# Fitting a minibinder to dihydrofolate reductase

This site on dihydrofolate reductase from Myxococcia poses a problem of mixed chemistry. Leucines and aromatic rings offer a hydrophobic surface, but aspartates, an arginine and backbone polar groups lie alongside them. A binder must cover the first while accommodating the second. All structures and binding outcomes described here were computed, with no measured affinities behind them.

Target sequence: MRSVQYHVAITPSGLIAEPDGGVGCFDLTPPGEHLDDYLQSLRAYDTILMGRGTYEFGLKLGVTDPYPWARCLVFSRSLPPDPTGKVQVLATDPVPVVRALREAEGGPIYLCGGGVLASTLLNAGLVDELILKVNPVLLGAGLGLAPGLLAAQALTLISVKPYASGVVRLHYRIGHQASDSAEIR

Starting binder, 67 residues: MRREILVAAIAFFPKREVRYLFKRQAEELAEDGDLENAEAFRRFLEEHPDDDFDKAEAIEFARKVYR

Co-folded model of the target and the binder:
Amino acid sequence: MRSVQYHVAITPSGLIAEPDGGVGCFDLTPPGEHLDDYLQSLRAYDTILMGRGTYEFGLKLGVTDPYPWARCLVFSRSLPPDPTGKVQVLATDPVPVVRALREAEGGPIYLCGGGVLASTLLNAGLVDELILKVNPVLLGAGLGLAPGLLAAQALTLISVKPYASGVVRLHYRIGHQASDSAEIR
Amino acid sequence: MRREILVAAIAFFPKREVRYLFKRQAEELAEDGDLENAEAFRRFLEEHPDDDFDKAEAIEFARKVYR
Repeated sequence: MRSVQYHVAITPSGLIAEPDGGVGCFDLTPPGEHLDDYLQSLRAYDTILMGRGTYEFGLKLGVTDPYPWARCLVFSRSLPPDPTGKVQVLATDPVPVVRALREAEGGPIYLCGGGVLASTLLNAGLVDELILKVNPVLLGAGLGLAPGLLAAQALTLISVKPYASGVVRLHYRIGHQASDSAEIR
Repeated sequence: MRREILVAAIAFFPKREVRYLFKRQAEELAEDGDLENAEAFRRFLEEHPDDDFDKAEAIEFARKVYR
């Protein structure tokens, strides 16, 4: 079964973006090794899941295939198909699609965002890992990590990596009752 | 760094991080002996001395440098 990893930059206040969806607030973070590590991790993903806002961000700059080494699925009822056919825009319920992906053969799946798609998949029990790049930036209003999450979900800490930039990478496994901690069972 | 990864980074990353990546790319190209492309990245950075550059221009630059 393939792991779905929600891997995202976040503030200590739990926000992943400014209210308009922009990420300019993260310019306050000094660049460094945390960025190199993130870029290296991207090479391991064979499938990338995006919501409309995440994908549209690149479209405004003329980027229609932002991760060309990977299979990209975009969940949107309003965006047109990618004219090259390389990025699959789906106007359907993401839950059965992602469930099928998790059960198929392949590498890890990158849940790129945003928070609405992430909430949908979290509520369905389809997100296996949470990787938070906690930035040393305090933001009072913005888009949340999982604004539609219906119930609290337990996390098991896998690792923590602090960086000289002030970023702290937190890596959690998301527990579900039958498989929360393989070491316990 | 592969051009495709660089273009994606320009599109999705804050400009300060993009500037860092261009600097790293110039260093890597110089270490690999690709002095013409290394100089092209350095000139872009010199022409944009702060973190406020046009992303569309940066994408066009990245696509032309690697052809």

Each variant was built on the running best and compared with it. Mutations always refer to the binder.

## Contacts on helices 1 and 2

The first variant combined I5D, R16L and Y20N. Binder I5 had packed against target R43 and W69, R16 had hydrogen-bonded to target D27 and touched P30 and P31, and Y20 had lain along target P31, G32 and L35 while hydrogen-bonding to D36. The variant underperformed in silico and was set aside. Its placement on the target was uncertain, so no new contacts could be assigned. Lost packing and hydrogen bonds were plausible causes, but no single mutation could be blamed.

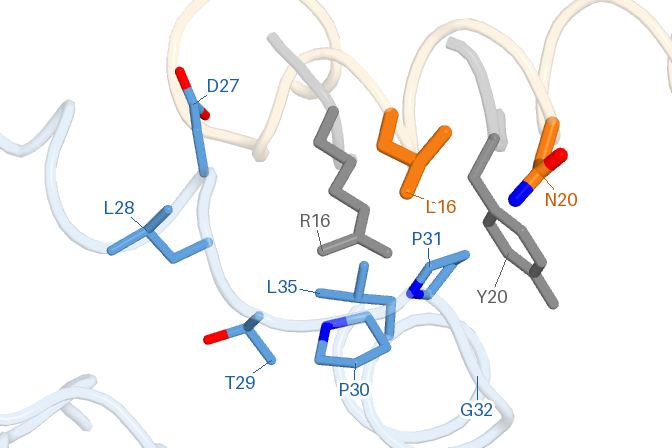
R16L and Y20N near target D27, P31 and L35, with old side chains gray, new ones orange and target residues blue. The close-ups each come from a single predicted structure, whose polar contacts are dashed; only those that persist from model to model count as bonds in the text.

## The patch around target F57 and V63

A11I replaced a helix 1 alanine that had touched only target V63. This mutation was predicted to boost binding, and it entered the running best. The isoleucine reached target F57, G58, L61 and P66 as well as V63. Its branched hydrocarbon probably filled space that a methyl group had left empty, outweighing a few losses nearby, including a backbone hydrogen bond from binder K15 to target D27.

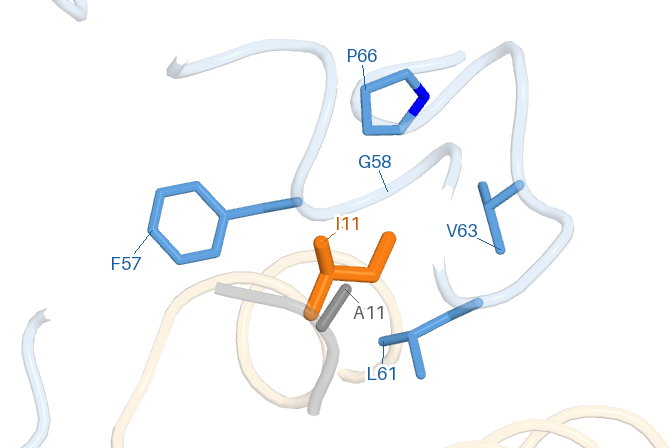
A11I among target F57, G58, L61, V63 and P66.

Next came M1Q, I11W and R16Y together. Binder M1 had rested on target W69, I11 had occupied the F57 patch, and R16 had contacted target D27 and P31. Predicted binding fell sharply, and no reliable bound arrangement emerged. Tryptophan may have been too bulky for the space that suited isoleucine, although the other mutations could have contributed.

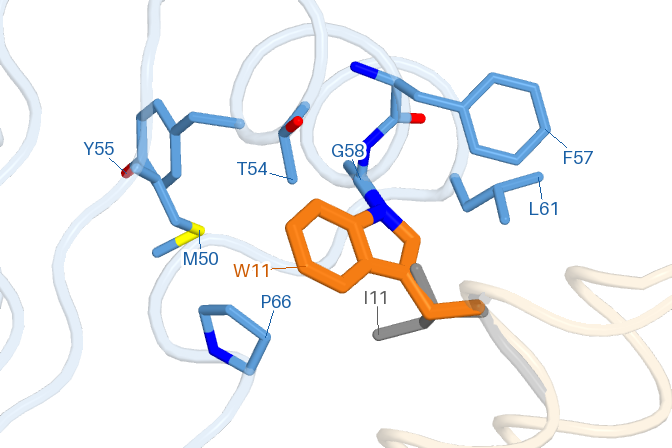
I11W beside target T54, F57, G58 and L61.

Another variant joined A8I, I11Q and R16K. Binder A8 had touched target Y67, while I11 and R16 had the contacts just described. This combination underperformed by a wide margin in silico, again without a trustworthy placement. A polar amide at position 11 was a reasonable suspect, since burying it would cost hydrogen bonds to water, but the variant did not isolate that effect.

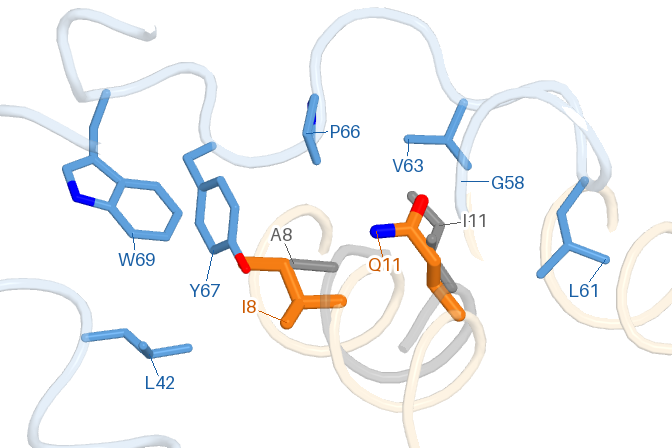
I11Q and A8I near target L61, V63, P66, Y67 and W69.

## The rim at target D27, D36 and W69

M1L, K15Q and R24Y altered the edges of the interface. Binder M1 had packed on target W69, K15 had grazed target D27, and R24 had formed a salt bridge with target D36. Together they were predicted to diminish binding, so A11I remained the only retained mutation. Q15 made a backbone hydrogen bond to target D27, and R16 gained contact with target P30, but neither L1 nor Y24 held a stable contact. Losing the charge pair probably mattered, as might losing the methionine's packing.

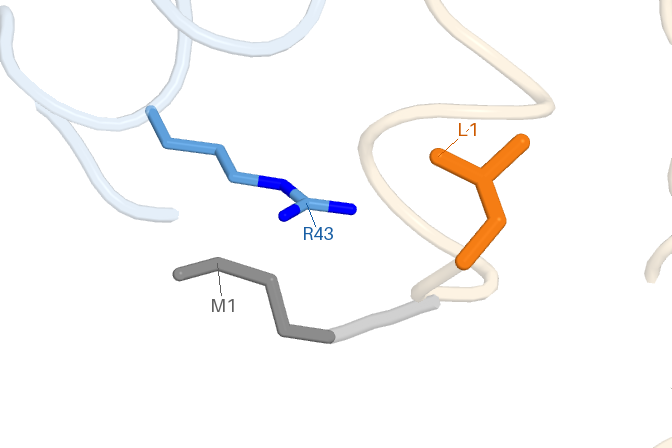
M1L near target R43, with the old binder superimposed on the new pose.

## The hydrophobic face around target L39 and Y67

A8I was then combined with F13M and A56R. Binder A8 had touched target Y67, loop residue F13 had packed against target L35, Y38 and L39, and A56 on helix 4 had only brushed target L61. This variant outperformed the running best in silico, and all three mutations were carried forward.

I8 spread across target L42, P66, Y67 and W69, M13 kept the phenylalanine's partners, and R56 hydrogen-bonded to the backbone of target K60. Binder E4 also gained a salt bridge to target R43, and A9 met target L39, although I11 lost target L61 and P66. Broader hydrophobic coverage offered a likely explanation, but the credit belonged to the set. The result also showed that A8I, previously part of a poor combination, could be accommodated.

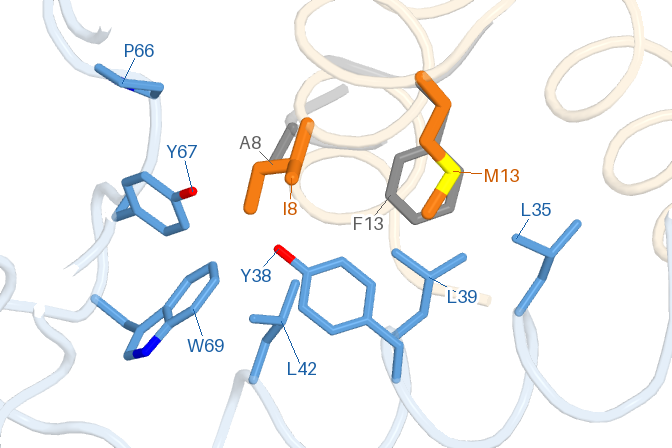
A8I and F13M against target L35, Y38, L39, L42, P66, Y67 and W69.

A9M lengthened the helix 1 alanine that now lay against target L39. The variant underperformed severely in silico. Methionine still touched only L39, while binder E4 lost its salt bridge and M13 lost target L35. Position 9 apparently had little spare room, so the added bulk may have displaced its neighbors.

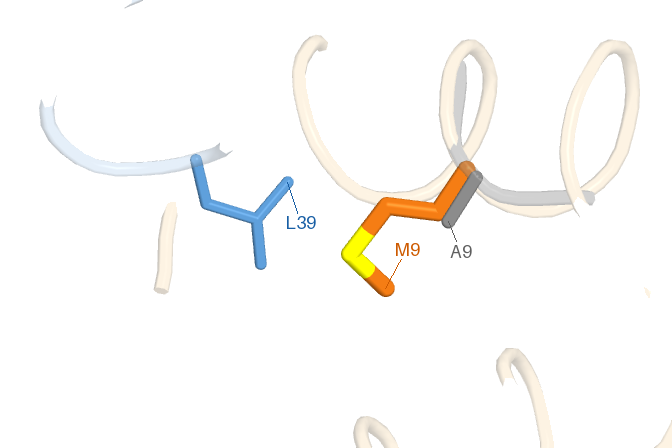
A9M next to target L39.

R2K, F12Q and L21F were introduced together. Binder R2 had sat near the like charge of target R43, F12 had packed on target T54, F57 and Y67, and L21 had touched target L39. Binding was predicted to diminish. K2 made no lasting contact, F21 kept L39, and Q12 merely skimmed target V23, Y67 and C112. Helix 1 also lost contacts with target L42 and R43. Removing an aromatic ring from among aromatic partners seemed the likeliest cause, though it was not tested alone.

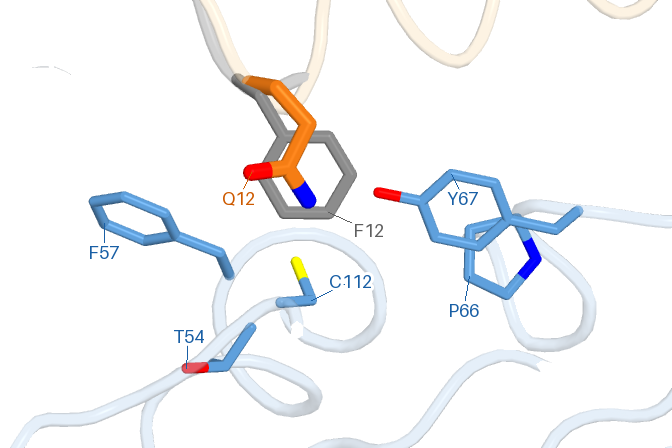
F12Q near target T54, F57, Y67 and C112.

I11K put a charged side chain where isoleucine had packed against target F57, G58 and V63. On its own, this mutation was predicted to diminish binding greatly. Lysine scarcely touched target L61, binder I8 lost target L42 and W69, and the E4 salt bridge disappeared. The patch probably could not compensate a buried charge. Taken with the alanine, tryptophan and glutamine variants, this suggested a preference for a medium-sized nonpolar residue.

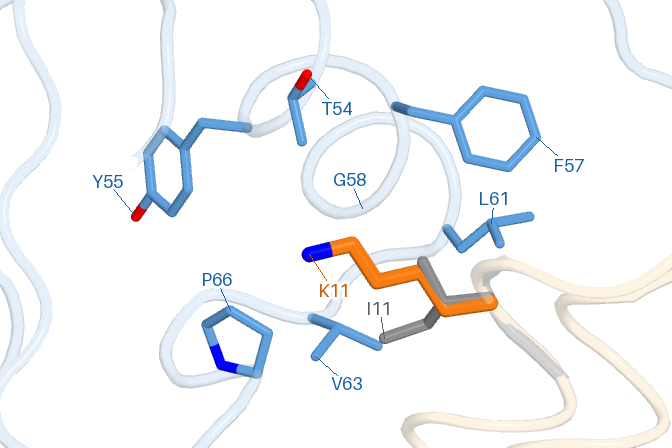
I11K beside target F57, G58, L61 and V63.

## Helix 2 along target D36

Y20I removed a tyrosine that had covered target P31, G32 and L35 and hydrogen-bonded to D36. It underperformed in silico and was not kept. Isoleucine retained only P31. Some contacts appeared elsewhere, but binder F12, M13 and P14 lost target Y67, Y38 and F26, respectively. Tyrosine probably suited this boundary because it offered both a broad ring for packing and a hydroxyl for the aspartate.

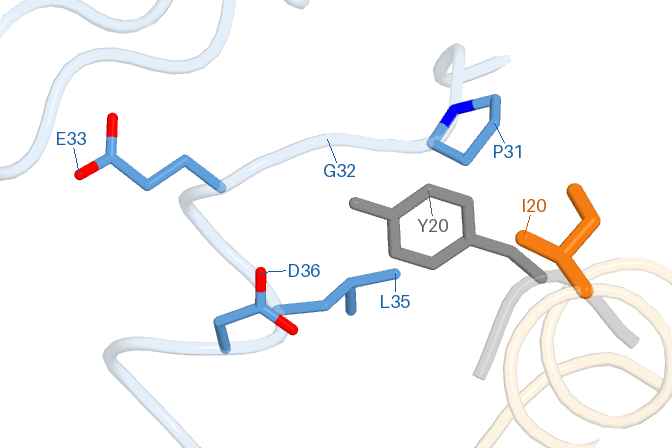
Y20I near target P31, G32, L35 and D36.

At the neighboring position, L21V shortened a leucine that had packed on target L39. The smaller residue was predicted to boost binding and joined the running best. Valine preserved the L39 contact, while binder Y20 gained packing against target D36 and a hydrogen bond to the backbone of G32. Trimming the side chain may have let helix 2 settle more snugly, so that the benefit appeared at another residue.

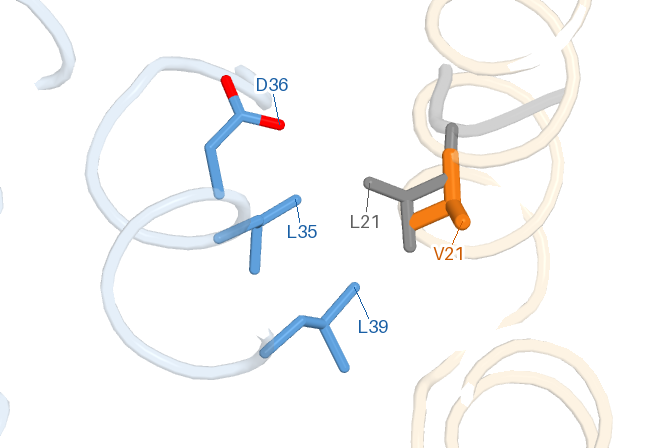
L21V beside target L35, D36 and L39.

## The margins near target R43 and D27

I5L exchanged an isoleucine that had touched target L39, L42 and W69 for its isomer. Predicted binding was essentially unchanged, and isoleucine stayed. Leucine kept L42 and W69 but lost L39, suggesting that this position tolerated some variation in hydrophobic shape.

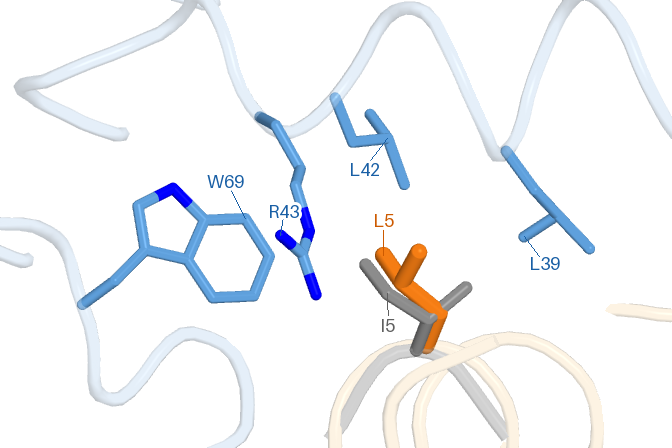
I5L among target L39, L42, R43 and W69.

R16Y was then tested alone. The arginine had packed on target D27 and P31 and made two kinds of hydrogen bond, one from its own backbone to D27 and one to the backbone of D27. The variant underperformed the running best in silico. Tyrosine kept the packing and hydrogen-bonded to the backbones of target F26, D27 and T29, but the bond from its own backbone was lost, as were contacts of binder P14 with target F26 and I59 with target V63. The new bonds apparently did not offset those losses or the removal of a positive charge beside an aspartate.

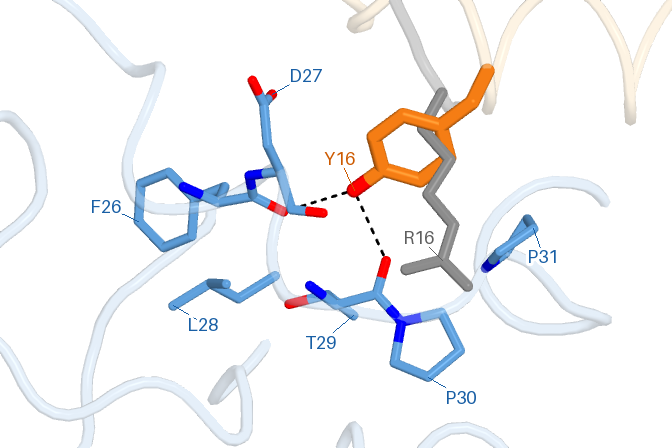
R16Y along target F26, D27, T29 and P31.

R16K replaced the same arginine, with its contacts to target D27 and P31, by another long, positive residue. The variant performed about equally in silico, so arginine remained. Lysine preserved the packing and the bond from its own backbone, but lost the bond to the target's backbone. That bond therefore seemed dispensable, and R16K was unlikely to explain the earlier poor result with I11Q.

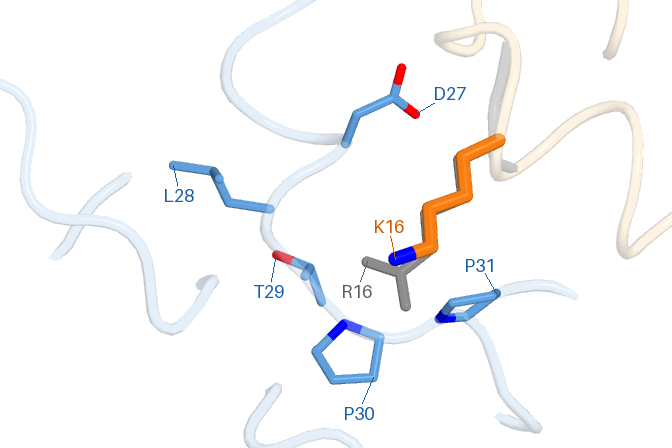
R16K near target D27 and P31.

R2V removed an arginine that had made only glancing contact with target R43. Predicted binding hardly moved, and the mutation was not adopted. Valine had no persistent partner, consistent with position 2 lying outside the working interface.

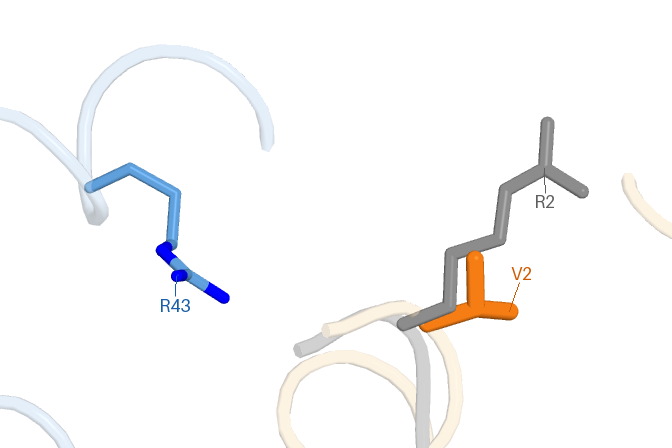
R2V near target R43.

## The assembled interface

The best design overall carried A8I, A11I, F13M, L21V and A56R. It far outperformed the starting binder in silico, and its interface was predicted with confidence.

Final binder: MRREILVIAIIFMPKREVRYVFKRQAEELAEDGDLENAEAFRRFLEEHPDDDFDKREAIEFARKVYR

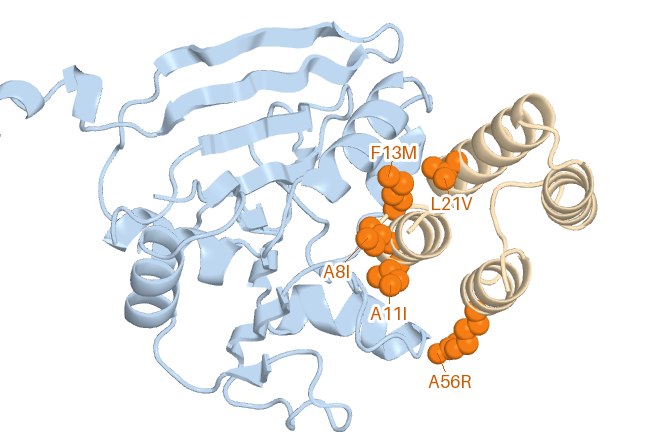
The final complex, with the target pale blue, the binder pale orange and side chains that differ from the start shown as orange spheres.

The predictions favored a hydrophobic core of closely fitted side chains. Isoleucine at binder position 11 suited target F57, G58 and V63. Isoleucine at 8, phenylalanine at 12 and methionine at 13 extended the coverage across target Y67, L42 and L35, although their individual contributions were not isolated. Position 5 accepted isoleucine or leucine. Against target L39, smaller residues were preferred: alanine at 9 and valine at 21.

At the polar rim, the predictions favored tyrosine at 20 facing target D36, and arginine or lysine at 16 beside target D27. The salt bridge from binder R24 to target D36 also appeared worth keeping. They argued against charge at 11, added bulk at 9, isoleucine at 20 and tyrosine at 16, and, less directly, against tryptophan at 11 or glutamine at 11 or 12.